Student: An arginine on this target, an HNH nuclease domain-containing protein from Cloacibacterium, meets a phenylalanine, two aspartates and another arginine from a nanobody. Both chains are numbered sequentially, without an antibody scheme.

Target: MMKEFRYHPEIEGLKINEDGSEIFLNDQRVEIVERPDKFKHIYYKNKIVSISRLILECWVGMPPEPKLIAKHKDLDQSNFHYTNLEWGTRGGNPQFPTKLTKEQELEIIEKYKSGVSLNKLHQEYSIAVTTVKKVIKRYENR

Starting nanobody: QVQLVESGGGLVQPGRSLRLSCAASGYTVSRYLMAWYRQAPGKQRELVASIFIDGDTRYADSVKGRFTISRDNGKNTVYLQMNSLKPEDTAVYYCNVGQNSYWGQGTQVTVSS

Modelled complex:
Amino acid sequence: MMKEFRYHPEIEGLKINEDGSEIFLNDQRVEIVERPDKFKHIYYKNKIVSISRLILECWVGMPPEPKLIAKHKDLDQSNFHYTNLEWGTRGGNPQFPTKLTKEQELEIIEKYKSGVSLNKLHQEYSIAVTTVKKVIKRYENR
Amino acid sequence: QVQLVESGGGLVQPGRSLRLSCAASGYTVSRYLMAWYRQAPGKQRELVASIFIDGDTRYADSVKGRFTISRDNGKNTVYLQMNSLKPEDTAVYYCNVGQNSYWGQGTQVTVSS
């Protein structure tokens, strides 16, 4: 399969593919460094540059506000595909304006009781982990 | 401050068309990946259409050939033209700028006879 690359808007000649597995600067491959804590980065002009930020900057655009950081949407820190990354504030889960039906709430509760993790439920229903916790807490407090 | 205002939803009969609008303030829409998502009752929110900075577009398989995403840089607005609407297109539609974690209230589209 052909890999699509997009260029960085401010770092001339820098391009990265959809999941950040390959980076080129002026058509030369740039090595990706992974730290023991699994943080991935490159060196550019003696600065550490985060892979997740580079993916967003190339595929999505520069951060809309200066304080935003690159976050993983589904809390899966191994999934670097640009569709799983977002510009967000430090701390909390991604915010989704969602409204669950009563049927969906009951499904979440049944799956939770059967052992499905909060992270899987968050992903399956495309809602924040805090929303999943609220649904479960409301059930447990009835 | 990012503010996204979705509009253009409504109740329509199958086979009809609607055009959704997303007016952005605080952001220049041509500088970001812009996307439409939707969430139907009982379903997960799903990506419907994207328009990249260079104008390239991508669509979910369920809407290819029927929906068109576009933007008007002069009005700082993104559109979703929805043709040949089906009952399964019934959902709240949301606009998103730059893969931002912030979401508006969306606009309801209901396709029913």

Tutor: That is the target's Arg6, facing Phe52, Asp54, Asp56 and Arg58 in the binder's CDR2 loop. All structures and outcomes here are computed, not measured. Each step mutates the working design, the best so far.

Student: Would the Leu33Phe variant bind better or worse than the start?

Tutor: Worse, by prediction. In CDR1, Leu33 rests against target Val60 and Tyr82 and shares a backbone hydrogen bond with Val60. The variant cannot be placed reliably, perhaps because the ring is too bulky.

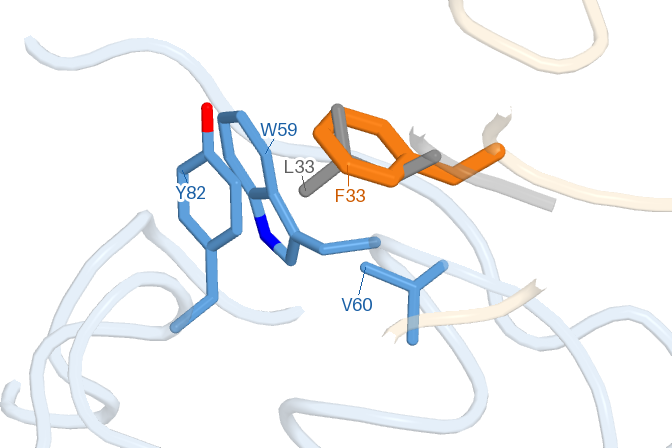
Leu33Phe by target Trp59, Val60 and Tyr82, with the old side chain gray, the new orange and the target's residues blue. These views use one predicted model apiece and draw its polar contacts as dashes; the discussion ignores those that don't recur across predictions.

Student: Is Phe52Tyr/Arg58Tyr an upgrade?

Tutor: No, a large predicted downgrade. Phe52 lies against target Arg6, Trp59 and Tyr82, while Arg58 forms salt bridges with target Glu4 and Glu18. The double mutant has no dependable pose, and this step cannot separate the mutations.

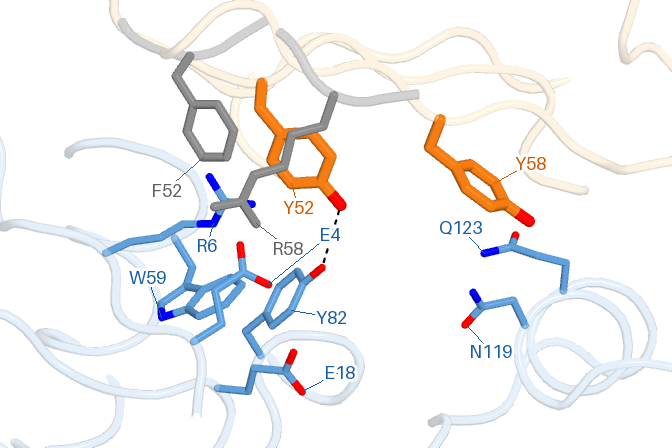
Phe52Tyr/Arg58Tyr with target Glu4, Arg6, Glu18, Trp59 and Tyr82.

Student: Tell me whether Leu33Tyr/Ser101Arg affects binding.

Tutor: It seems to: predicted binding weakens sharply. Ser101, in CDR3, touches target Glu86 and pairs backbones with Trp87. Both replacements are larger and may crowd the interface, but their contacts are uncertain.

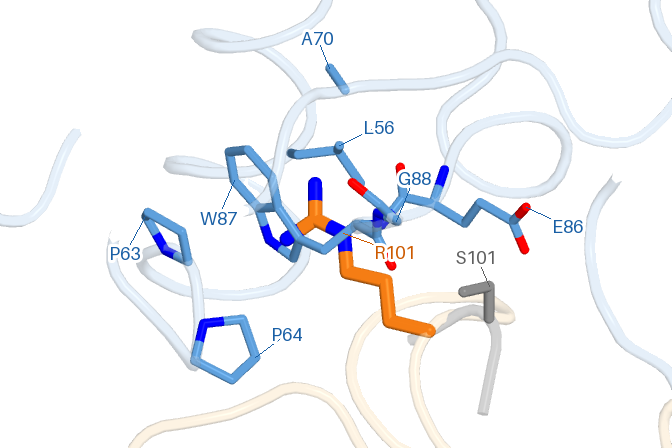
Ser101Arg laid onto the earlier pose, near target Glu86 and Trp87.

Student: Does Tyr27Trp/Phe52Asn leave binding better or worse?

Tutor: Far worse, in the model. Tyr27, in CDR1, leans on target Pro64, and asparagine removes the binder's ring at 52. Lost packing is plausible, though no trustworthy pose shows it.

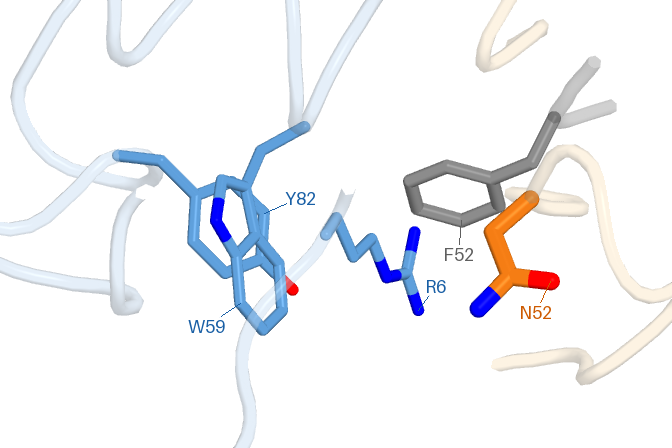
Phe52Asn beside target Arg6, Trp59 and Tyr82.

Student: Would Gln99Asn bind better or worse than the working design?

Tutor: Far better, by prediction, so it is carried forward. In CDR3, Gln99 touches target Leu56 and Val60 and hydrogen-bonds to the backbones of Tyr82, Leu85 and Trp87. Asparagine, one carbon shorter, keeps the Tyr82 and Leu85 bonds, meets Thr83 and bonds through its backbone to Lys73.

The pose shifts: binder Ser101 gains hydrogen bonds to target Glu86, while binder Tyr37 loses its bond to Lys73. The shorter amide probably lets the loop settle better.

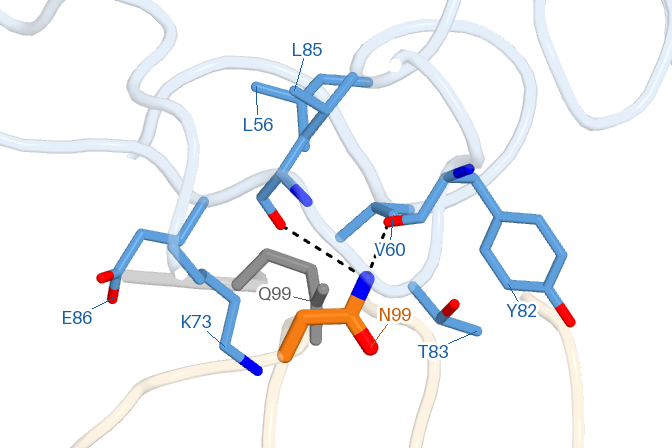
Gln99Asn among target Lys73, Tyr82, Thr83 and Leu85.

Student: Is Ser101Asp an upgrade?

Tutor: No, more of a predicted sidegrade, so serine stays. Aspartate keeps the backbone hydrogen bond to target Glu86 but loses serine's other one. The binder moves and its Tyr27 meets target Pro64, which may compensate.

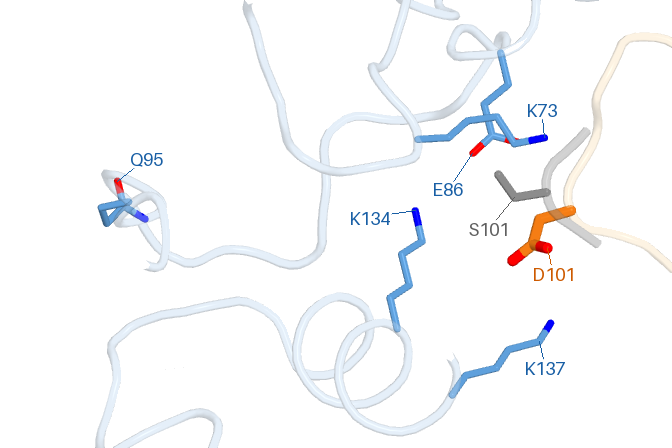
Ser101Asp near target Lys73, Glu86 and Gln95.

Student: Tell me whether Arg58Pro/Tyr102Phe affects binding.

Tutor: It seems to: modelled binding improves, and both mutations join the working design. Proline gives up the salt bridges to target Glu4 and Glu18, but removes a positive charge near Arg6 and touches Met2. Binder Phe52 also reaches Met2, Asp54 gains a salt bridge to target Lys3, and Asp56 bonds to that lysine's backbone.

CDR3 position 102 only grazes the target, at Gln95 before and Pro94 after. The contacts point toward CDR2, but this step isolates neither mutation.

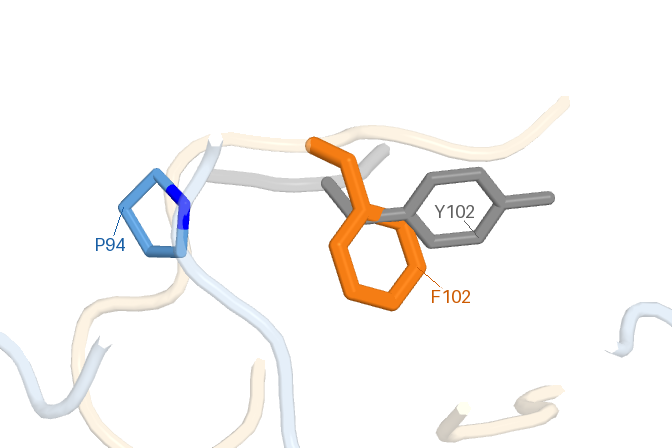
Tyr102Phe near target Pro94, with the old binder laid onto the new pose.

Student: Does Leu33Tyr/Asp56Tyr leave binding better or worse?

Tutor: Much worse, as computed. It replaces the leucine against target Val60 and Tyr82, and an aspartate paired with target Arg6. No credible pose emerges; added bulk, lost charge or both could be responsible.

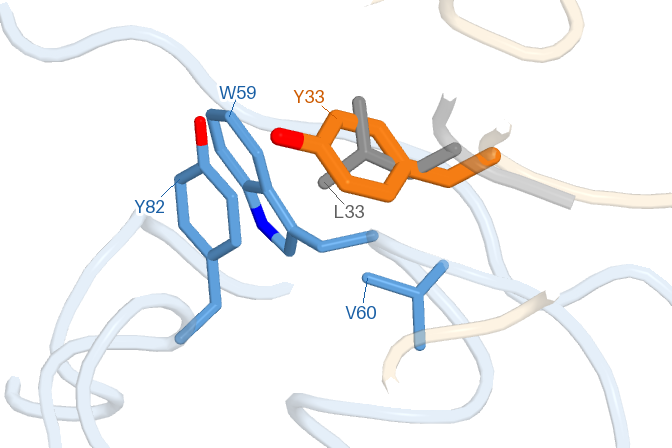
Leu33Tyr beside target Trp59, Val60 and Tyr82.

Student: Would Asn99Asp bind better or worse?

Tutor: Worse than the working design, by prediction. Aspartate gains a salt bridge with target Lys73, but the pose shifts and the bonds to the Tyr82 and Leu85 backbones disappear. Asparagine's amide can donate hydrogen bonds and a carboxylate cannot, which likely outweighs the charge pairing.

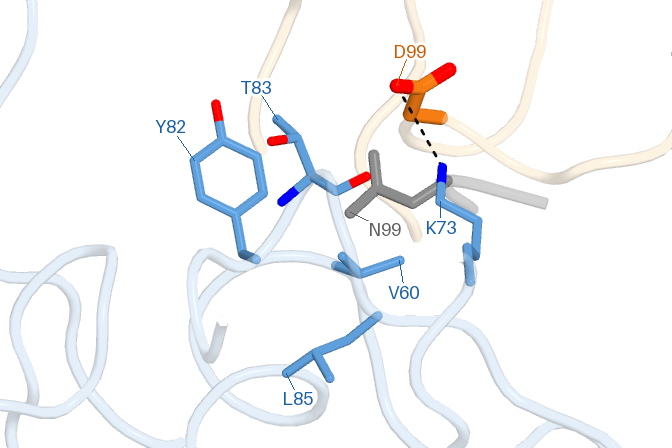
Asn99Asp among target Lys73, Tyr82 and Leu85.

Student: Is Asp54Ser an upgrade?

Tutor: No, a steep downgrade in the model. Salt bridges to target Lys3 and Arg6 give way to a hydrogen bond with Arg6. As the binder shifts, its Phe52 and Asp56 lose contacts too, suggesting that this charge anchors the loop.

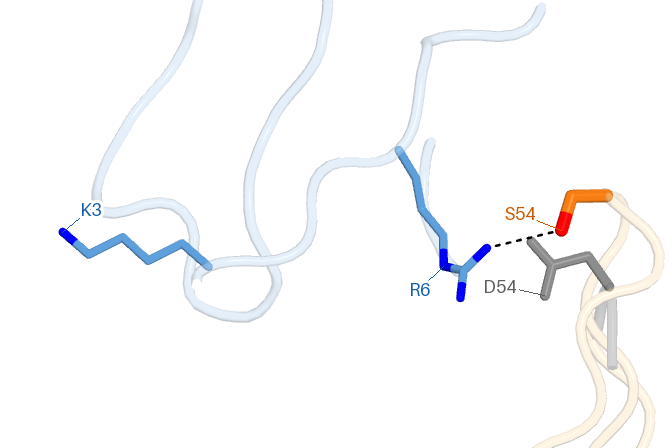
Asp54Ser with target Lys3 and Arg6.

Student: Does Asp56Ser/Phe102Tyr affect binding?

Tutor: It seems to: predicted binding weakens. Serine hydrogen-bonds to target Arg6 but loses aspartate's salt bridge there and its bond to the Lys3 backbone. The binder also loses its packing against Met2 and its salt bridge to Lys3. Position 102 remains peripheral, brushing target Pro97 and Ser126.

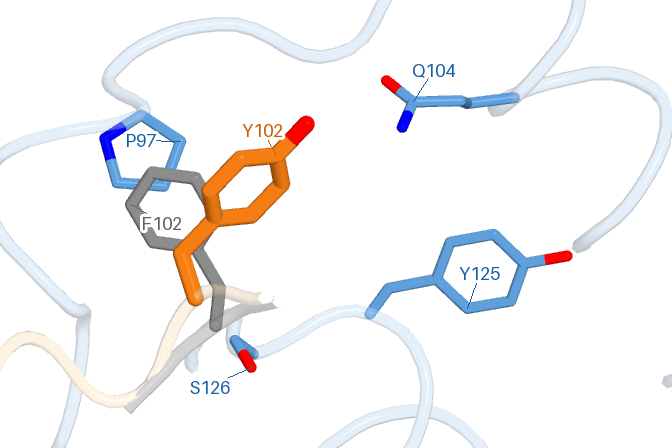
Phe102Tyr near target Pro97 and Ser126, with the old binder laid onto the new pose.

Student: Tell me whether Phe52Tyr alone leaves binding better or worse.

Tutor: Far worse, by prediction. Phe52 nestles among target Met2, Arg6, Trp59 and Tyr82. Tyrosine adds only a hydroxyl, yet the variant finds no reliable placement. There may be no room or bonding partner for it.

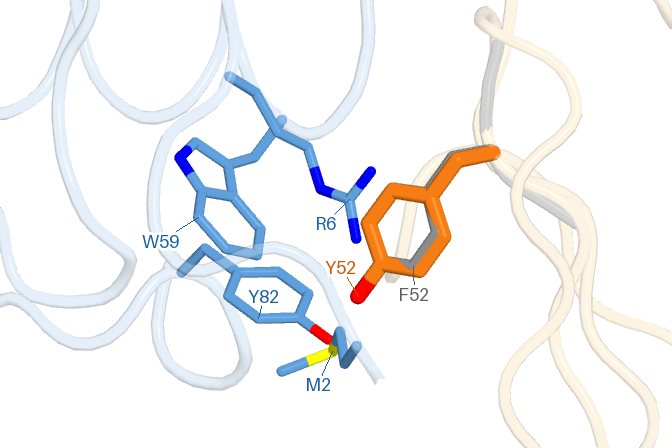
Phe52Tyr laid onto the earlier pose, among target Met2, Arg6, Trp59 and Tyr82.

Student: Would Asp56Ser alone bind better or worse?

Tutor: Worse, as modelled. The salt bridge with target Arg6 again becomes a hydrogen bond, and the same contacts with Met2 and Lys3 vanish. Serine thus costs something without any change at 102, probably because the acid helps hold CDR2 in place.

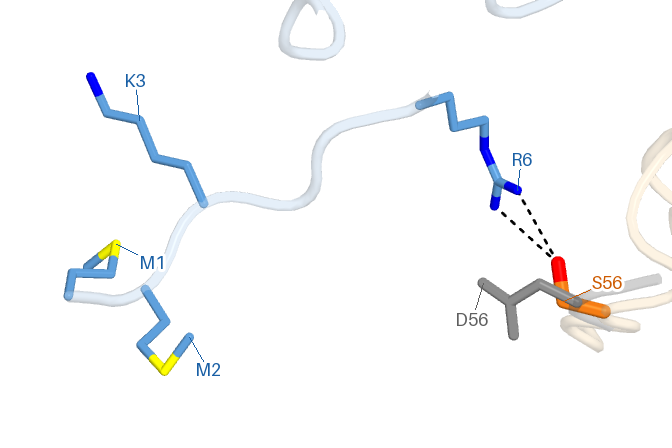
Asp56Ser with target Met1, Met2, Lys3 and Arg6.

Student: Is Gly26Val an upgrade?

Tutor: No, a computed sidegrade, so glycine stays. This CDR1 glycine has no lasting target contact. Valine reaches target Thr98, and a shift brings binder Tyr27 against target Pro64. The contacts don't explain why this extra packing brings no gain.

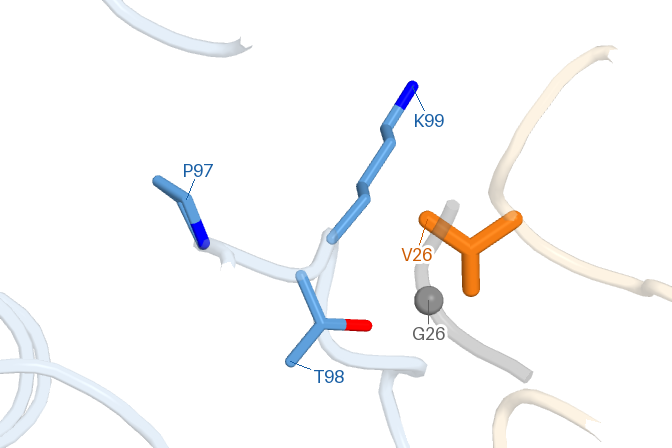
Gly26Val near target Pro97, Thr98 and Lys99.

Student: Tell me whether Pro58Lys/Asn100Leu affects binding.

Tutor: It seems to: binding is expected to weaken. Lysine trades proline's contact with target Met2 for a salt bridge to Glu4, while CDR3 position 100 moves from target Phe96 to Pro64. The whole pose differs, and neither mutation can be blamed alone.

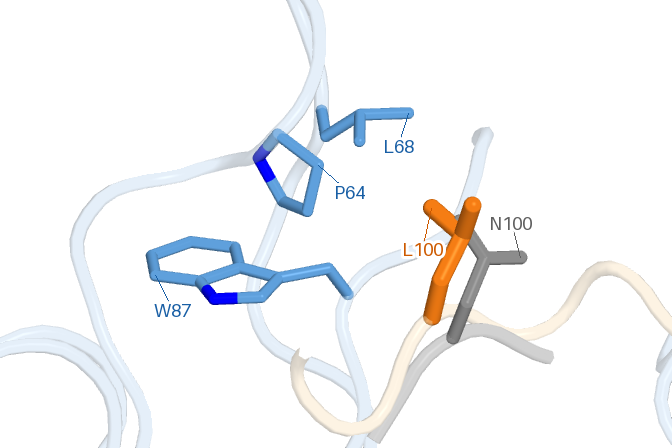
Asn100Leu near target Pro64, Leu68 and Trp87, with the old binder laid onto the new pose.

Student: Does Phe52Ile leave binding better or worse?

Tutor: Much worse, by prediction, with no convincing pose. Isoleucine is hydrophobic too, but its branched shape presumably cannot replace a flat ring against target Met2, Arg6, Trp59 and Tyr82.

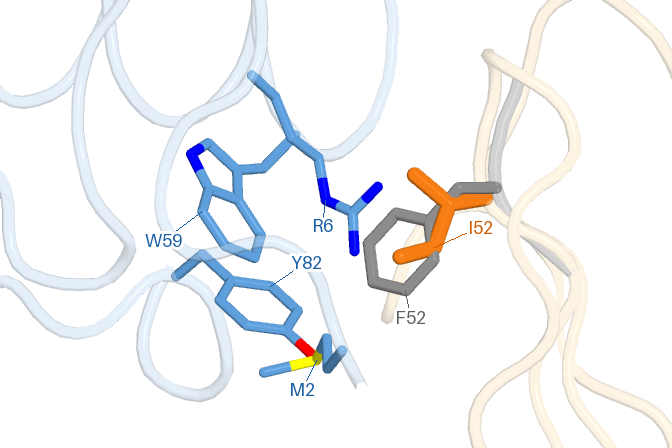
Phe52Ile laid onto the earlier pose, among target Met2, Arg6, Trp59 and Tyr82.

Student: Which design comes out best?

Tutor: Arg58Pro/Gln99Asn/Tyr102Phe, predicted to bind far better than the start: QVQLVESGGGLVQPGRSLRLSCAASGYTVSRYLMAWYRQAPGKQRELVASIFIDGDTPYADSVKGRFTISRDNGKNTVYLQMNSLKPEDTAVYYCNVGNNSFWGQGTQVTVSS

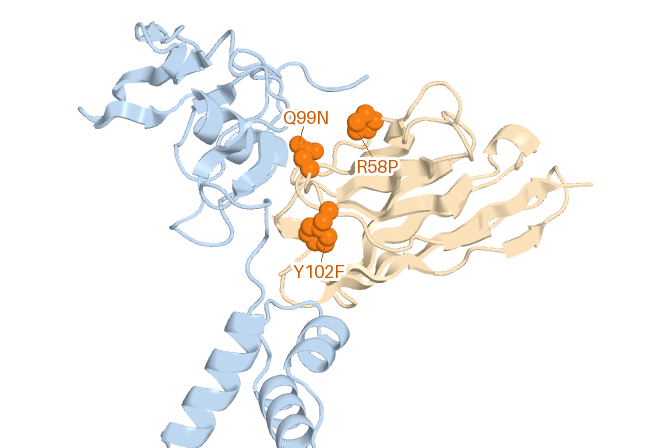
The final complex, target pale blue and binder pale orange, with side chains that differ from the start as orange spheres.

Student: What does this target want from a binder?

Tutor: In CDR2, the predictions favor phenylalanine at 52 and acids at 54 and 56, facing target Lys3 and Arg6. Proline at 58 is favored alongside phenylalanine at 102. Position 33 suits leucine against target Val60 and Tyr82, and 99 suits a short amide that bonds to the target's backbone. Binder Val2, Tyr32, Val97 and Asn100 gather around target Phe96, and Ser101 bonds to target Glu86, though aspartate does about as well there.

The predictions argue against aromatic rings at 33, tyrosine or isoleucine at 52, removing either acid, and aspartate at 99, where a new salt bridge does not appear to repay the hydrogen bonds lost.